# A minibinder against a Clostridiales dehydrogenase

The target is a dehydrogenase, or one domain of it, from Clostridiales Family XVII, Incertae Sedis: MIAIARLADEARAEQMGQLFQTLLGLPPEQQREQMQALIGQMAEQATDAEYLALCRTNMTLAAQLPEPVLQGFLDLRRQAVAALPAAWQERDQRLLMEAFRTLPESVQAPIGRVMGL

The starting design is a 68-residue minibinder: NKLSKAALFFLIFFLFQYIYFSYEEYKGGDASEEILENLEKAEEAARGIDEEAYEIVSSAAKKVRELL

Folding the sequences together gives this model.
Amino acid sequence: MIAIARLADEARAEQMGQLFQTLLGLPPEQQREQMQALIGQMAEQATDAEYLALCRTNMTLAAQLPEPVLQGFLDLRRQAVAALPAAWQERDQRLLMEAFRTLPESVQAPIGRVMGL
Amino acid sequence: NKLSKAALFFLIFFLFQYIYFSYEEYKGGDASEEILENLEKAEEAARGIDEEAYEIVSSAAKKVRELL
Repeated sequence: MIAIARLADEARAEQMGQLFQTLLGLPPEQQREQMQALIGQMAEQATDAEYLALCRTNMTLAAQLPEPVLQGFLDLRRQAVAALPAAWQERDQRLLMEAFRTLPESVQAPIGRVMGL
Repeated sequence: NKLSKAALFFLIFFLFQYIYFSYEEYKGGDASEEILENLEKAEEAARGIDEEAYEIVSSAAKKVRELL
């Protein structure tokens, strides 16, 4: 996942999609576990710039989802972050909001509506 | 309205995860029709991209339909 963060915007989105395509080949419990492990890897290993790049790409993709699916995405992500040390949770909240502020309204509106922003 | 290939995999992954771990709330309910509509849209979008995308999305969609 960290190597994906270093790609240009279009390639990053493409490779993120391929990552989820690969995960769909796993049993459903393993899909969830791998998603949670990838969130933990990002929290542990990503620089702020890499973290922001991943957040921006994932929000841009998530903004295209129907609202119930977007809520499910945010719930699963929130659960994965909640398993992390408190300092990493605080970093996630800060960087997630920083990335959100840099995105166009077409991305901000659907995500903000679901997140209560 | 048209999903990118990456957004399509995002959609089917999180739709599958959401339904699989919460399907008791959707089993036999009105929400089933919205879920089925989203699955059909995802499969049609995947068919328009390539066969590999379609096979993966269709396999995941089949599992969701079996839960409903």

The site is mostly helical. Target Phe20, Leu24, Leu61, Leu65 and Phe73 form a hydrophobic patch, bordered by target Gln21, Gln31, Arg32 and Gln64. Below, residues belong to the binder unless marked as the target's. All structures and binding outcomes here come from computation, not measurement.

## Helix 1 and the hydrophobic patch

Problem 1. Ala6 touches target Leu61, Phe10 lies in the patch, Tyr18 grazes target Pro68 and Gly72, and Ala45 has no steady contact. What do Ala6Pro, Phe10Met, Tyr18Trp and Ala45Val do?

Solution. Predicted affinity is higher, and all four enter the running best. Pro6 adds target Ala13, Met10 keeps the patch contacts but leaves target Asn58, and Trp18 rests on target Pro68. Ser4 gains a hydrogen bond to target Gln64. Flexible methionine may fit more easily, but no substitution can be credited alone.

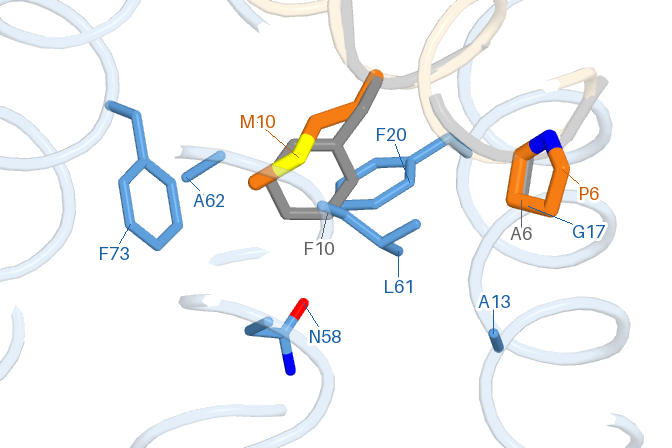
Phe10Met and Ala6Pro near target Ala13, Phe20, Leu61 and Phe73, with old side chains gray, new ones orange and target residues blue. The close-ups each come from a single predicted structure, whose polar contacts are dashed; a bond that most other predictions lack is treated as absent in the text.

Problem 2. Pro6 touches target Ala13 and Leu61, while Glu52 hydrogen-bonds to target Gln21. How does Pro6Val with Glu52Thr fare?

Solution. The pair underperforms badly in silico and yields no reliable model of the complex. Branched valine may suit the start of the helix poorly, or the glutamate's bond may be missed.

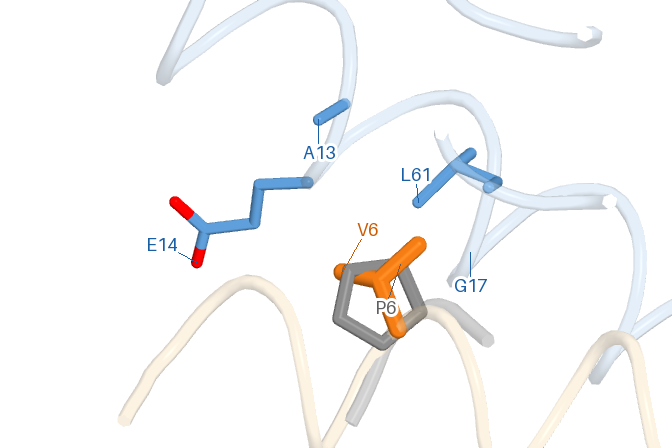
Pro6Val near target Ala13 and Leu61.

Problem 3. Phe9 lies against target Gly17 and Gln21, and Leu11 against target Leu65, Pro66 and Val69. What follows from Phe9Tyr and Leu11Ala?

Solution. The calculation favors the pair, which joins the running best. Tyr9 hydrogen-bonds to target Gln21, while Ala11 makes little contact. Val45 now reaches target Pro66, though Gln17 loses some hydrogen bonds. The hydroxyl plausibly suits this polar rim, and alanine may let helix 2 approach.

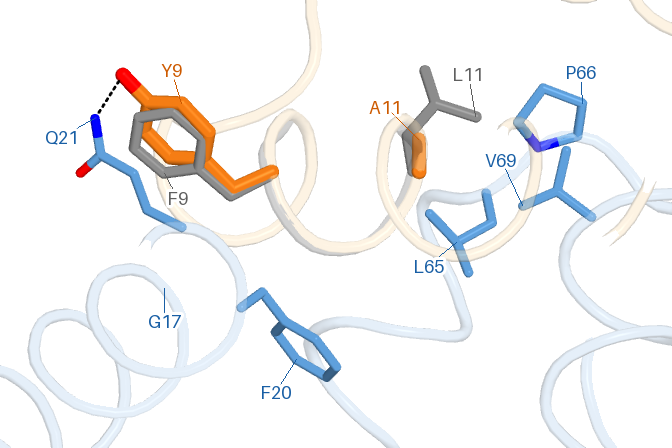
Phe9Tyr and Leu11Ala near target Gln21, Leu65 and Val69.

Problem 4. Ala53, in helix 3, has no steady target contact. What does Ala53Leu do?

Solution. The predicted effect is negative. Leu53 also stays off the target, and Phe16 loses target Leu24. The extra bulk may disturb the binder's own packing.

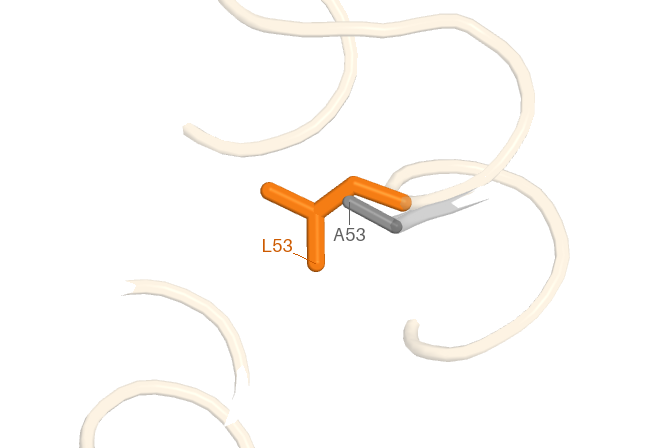
Ala53Leu, with no target residue close enough to draw.

Problem 5. Tyr9 bonds to target Gln21, and Ala11 brushes target Leu65 and Val69. How do Tyr9Arg and Ala11Gly compare?

Solution. Predicted affinity is lower. Arg9 forms a salt bridge with target Glu14 but lacks the hydrogen bond to target Gln21. An exposed ion pair may be worth little, and glycine may loosen the helix.

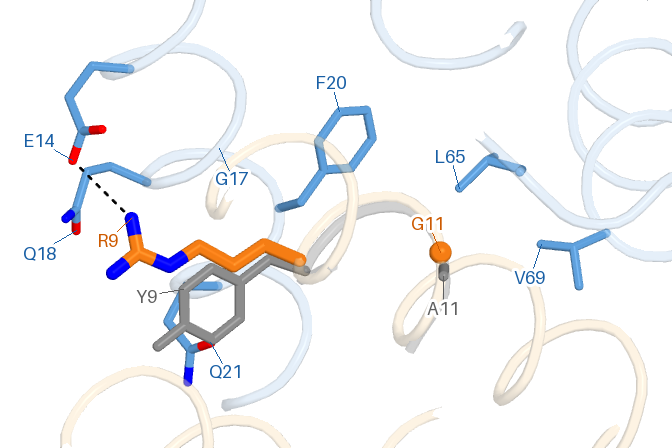
Tyr9Arg and Ala11Gly near target Glu14, Gln21 and Val69.

## The rim around target Pro28 and the supporting helices

Problem 6. Ala11 lightly touches target Leu65 and Val69, and Gln17 hydrogen-bonds to target Gln31. What comes of Ala11Met with Gln17Lys?

Solution. They are strongly disfavored by the calculation, which cannot place the binder with confidence. Lysine would bring positive charge near target Arg32, and methionine restores bulk at position 11. Either could be responsible.

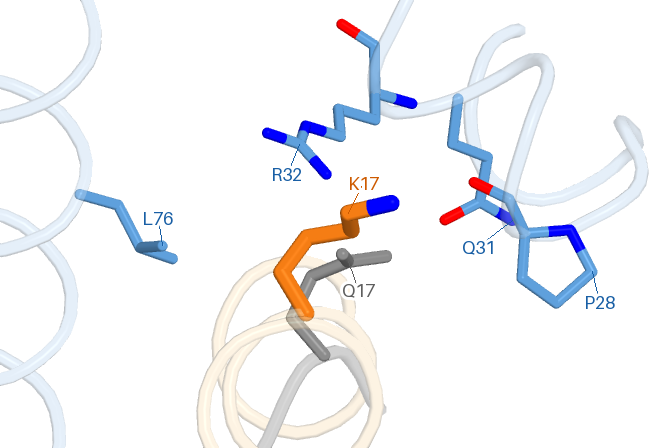
Gln17Lys near target Gln31 and Arg32.

Problem 7. Phe16 contacts target Leu24, Pro28 and Gln31. What is the effect of Phe16Thr?

Solution. It outperforms the running best in silico by a wide margin and is carried forward. Thr16 keeps only target Leu24. Since this substitution stands alone, it earns the credit. The large ring may have crowded the rim despite touching more of it.

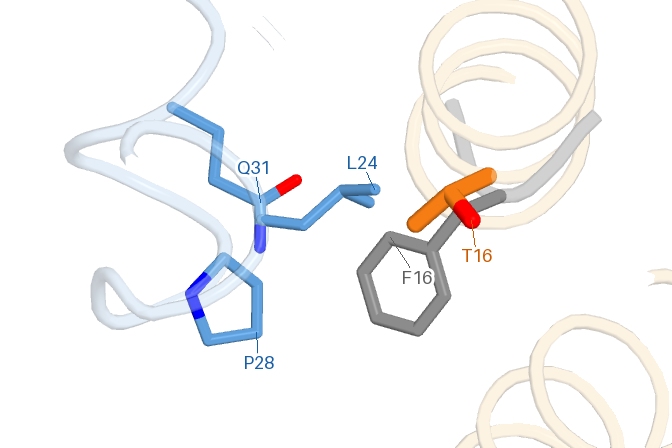
Phe16Thr near target Leu24, Pro28 and Gln31.

Problem 8. Leu15 sits against target Val69, and Lys41 has no steady contact. What do Leu15Ala and Lys41Ile do?

Solution. Predicted affinity is much lower. Ala15 scarcely reaches target Val69, Ile41 stays off the target, and Tyr9, Thr16 and Ile49 lose contacts. Leucine probably supplies useful hydrophobic cover, although Ile41 may share the blame.

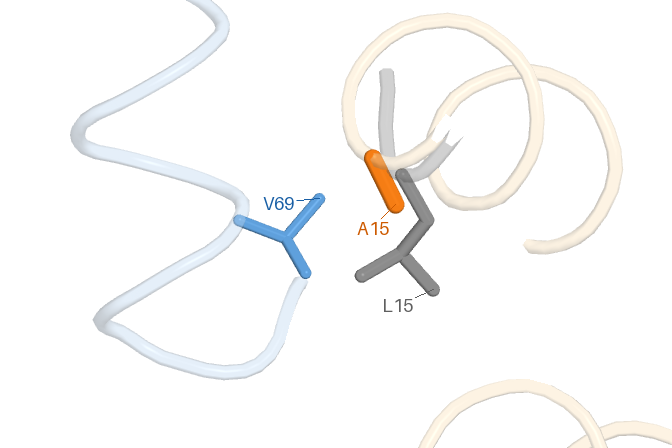
Leu15Ala beside target Val69.

Problem 9. Glu52 has no steady target contact in the running best. How does Glu52Val fare?

Solution. The prediction is essentially unchanged, and the running best stays. Val52 makes no steady contact either. This tolerance hints that Pro6Val caused the drop in trial 2, although Glu52 did bond to the target then.

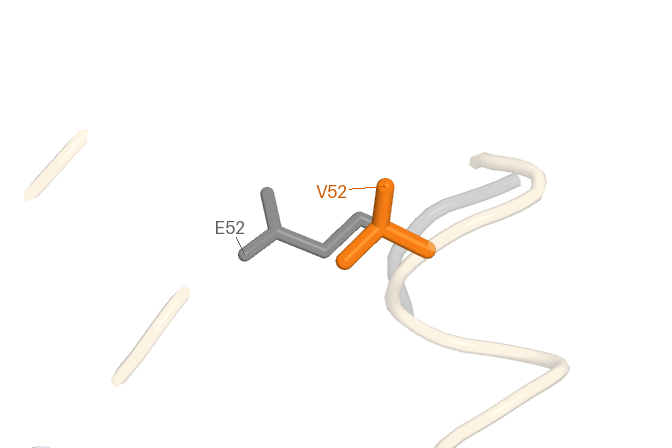
Glu52Val, with no target residue close enough to draw.

Problem 10. Met10 fills the patch and Leu15 touches target Val69, while Ala31 and Glu51 have no steady contact. What follows from Met10Phe, Leu15Ala, Ala31Ile and Glu51Pro?

Solution. The predicted effect is strongly negative, with no dependable binding arrangement. Proline could disrupt helix 3, and Leu15Ala again accompanies a loss. Phe10 is compatible with the starting interface, so it need not be the cause.

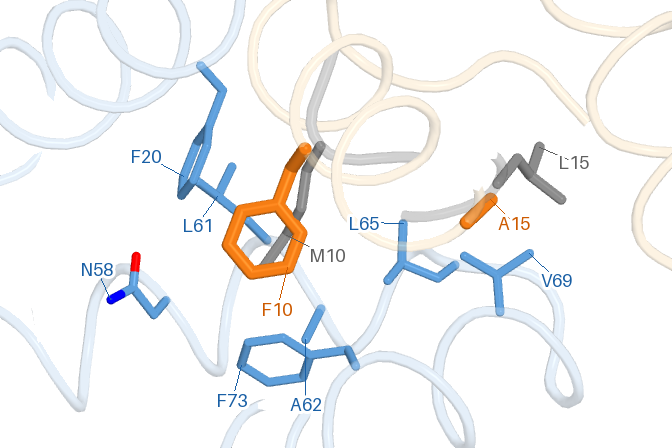
Met10Phe and Leu15Ala near target Phe20, Val69 and Phe73.

Problem 11. Tyr20 rests on target Pro28, and Lys41 has no steady contact. What do Tyr20Glu and Lys41Ile do?

Solution. The calculation strongly disfavors them. Glu20 still meets target Pro28, but Met10, Thr16 and Phe21 lose contacts. A carboxylate likely covers proline less well than a ring, and target Glu29 could repel it. Ile41 again confounds the comparison.

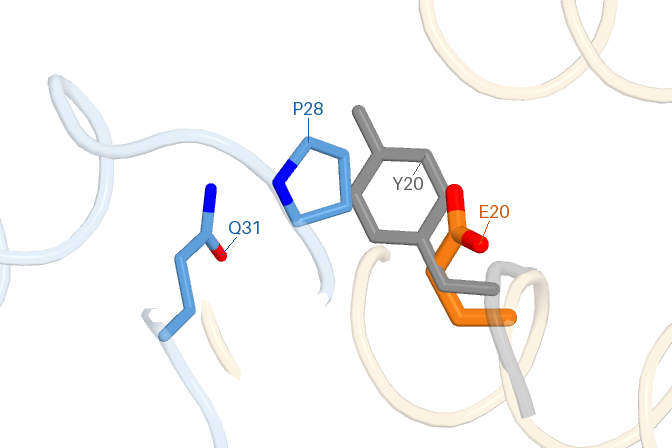
Tyr20Glu near target Pro28 and Gln31.

## The N-terminal loop and the polar border

Problem 12. Ser4 hydrogen-bonds to target Gln64 through backbone and side chain, and Tyr20 touches target Pro28. How does Ser4Thr with Tyr20Glu fare?

Solution. Predicted affinity falls sharply. Thr4 keeps both kinds of bond and Glu20 still touches target Pro28, but Val45 and Ile49 leave target Pro66. Suspicion falls on Glu20, shared with trial 11.

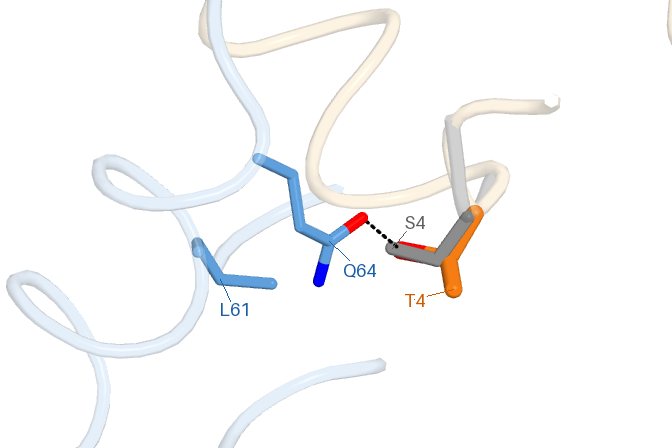
Ser4Thr near target Leu61 and Gln64.

Problem 13. Ala7 touches target Gln64, Tyr9 target Gln21, Ile12 target Leu24, and Phe21 target Arg32. What comes of Ala7Arg, Tyr9His, Ile12Phe and Phe21Leu?

Solution. The set underperforms severely in silico, and no trustworthy complex emerges. Larger side chains at 7 and 12 might crowd the interface, but no single cause can be identified.

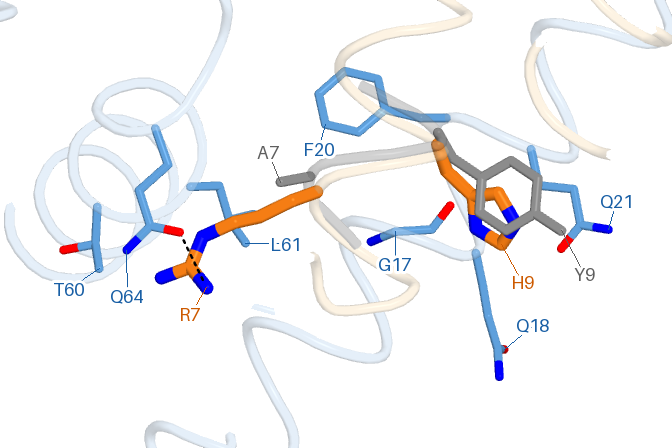
Tyr9His and Ala7Arg near target Gln21 and Gln64.

Problem 14. Ser4 bonds to target Gln64. What does Ser4Thr do alone?

Solution. The predicted effect is about neutral, and Ser4 stays. Threonine's hydroxyl preserves the bonding, and the residue adds packing against target Gln64, while Tyr9 loses its hydrogen bond. This points to Tyr20Glu as the liability in trial 12.

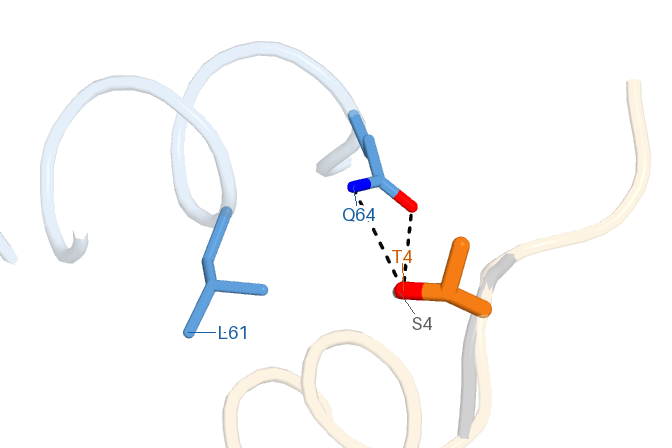
Ser4Thr alone, near target Leu61 and Gln64.

## The aromatic center and its neighbors

Problem 15. Ser4 bonds to target Gln64 and Gln17 to target Gln31. Ile12 touches target Leu24, and Phe13 lies among target Phe20, Leu23, Leu24, Gln31 and Met35. What do Ser4Glu, Ile12Leu, Phe13His and Gln17Asn do?

Solution. Predicted affinity is far lower. Glu4 and the shorter Asn17 lose the hydrogen bonds, and His13 leaves target Leu24 and Gln31, though Leu12 keeps its contact. Polar histidine probably suits this oily pocket poorly, but the lost bonds may matter as much.

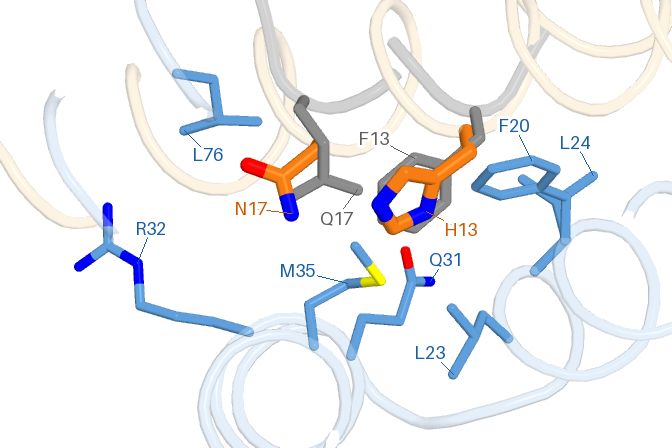
Phe13His and Gln17Asn near target Phe20, Leu24 and Gln31.

Problem 16. Leu3 and Ser4 contact target Gln64, Pro6 target Ala13 and Leu61, and Phe14 target Phe20, Phe73 and Leu76. What follows from Leu3Phe, Ser4Ala, Pro6Gly and Phe14Leu?

Solution. The combination is heavily disfavored by the calculation. Phe3 shifts toward target Ala13 and Thr60, Ala4 loses the hydrogen bonds, and Gly6 makes little contact. Leu14 gains target Val69 but gives up target Phe20 and Leu76. Both the loop's anchoring and the central packing appear weakened.

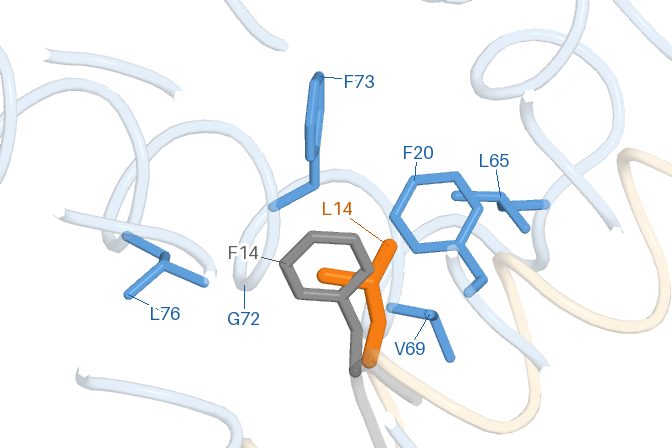
Phe14Leu near target Phe20, Val69, Phe73 and Leu76.

Problem 17. Met10 occupies the patch and Tyr20 touches target Pro28, while Ser32 and Lys62 have no steady contact. How do Met10Phe, Tyr20Glu, Ser32Leu and Lys62Glu fare?

Solution. The predicted effect is markedly negative, and the binder's placement is uncertain. Glu20 is already suspect, so this says little about Phe10 itself.

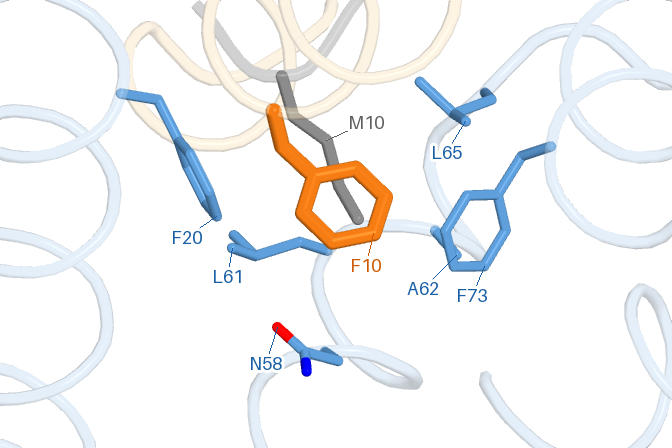
Met10Phe near target Phe20, Leu61 and Phe73.

Problem 18. Met10 and Phe14 both meet target Phe20 and Phe73, Tyr20 touches target Pro28, and Phe21 target Arg32. What do Met10Leu, Phe14Tyr, Tyr20Arg and Phe21Tyr do?

Solution. They underperform greatly in silico. Leu10 and Arg20 retain the old contacts, Tyr14 adds target Met35, and Tyr21 moves to target Gln79, while Thr16 and Val45 lose their partners. Burying a hydroxyl at 14 may be costly, but the contacts do not clearly explain the drop.

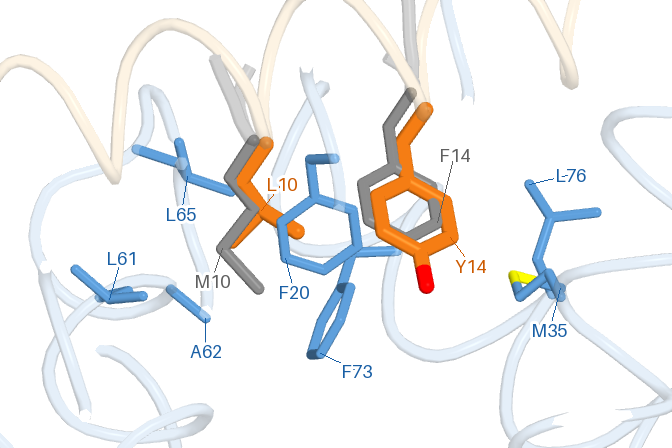
Met10Leu and Phe14Tyr near target Phe20, Met35 and Phe73.

## What this target wants from a binder

The overall best design comes from trial 7 and carries Ala6Pro, Phe9Tyr, Phe10Met, Leu11Ala, Phe16Thr, Tyr18Trp and Ala45Val. It far outperforms the start in silico, and its interface is modeled with confidence.

Its sequence is: NKLSKPALYMAIFFLTQWIYFSYEEYKGGDASEEILENLEKAEEVARGIDEEAYEIVSSAAKKVRELL

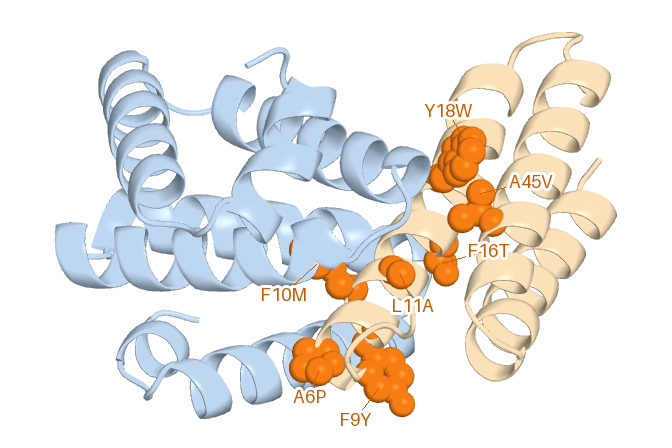
The whole complex, with the target pale blue, the binder pale orange and side chains that differ from the start as orange spheres.

The predictions favor a hydrophobic face on helix 1, with Met10, Phe13 and Phe14 around target Phe20. Pro6, Ile12, Leu15 and Trp18 extend this nonpolar cover, and Val45 and Ile49 meet target Pro66. At the border they favor uncharged hydrogen-bonding groups: serine or threonine at 4 for target Gln64, Tyr9 for target Gln21, and Gln17 for target Gln31. Aromatic Tyr20 and Phe21 rest on target Pro28 and Arg32. Most of these preferences rest on combined substitutions and remain tentative.

The clearest predicted gain comes from small threonine in place of phenylalanine at 16, and alanine appears sufficient at 11. The calculations argue against leucine at 53 and glutamate at 20 and, less directly, against polar groups at 13 and 14, a shortened side chain at 15, and glycine or proline in the middle of a helix.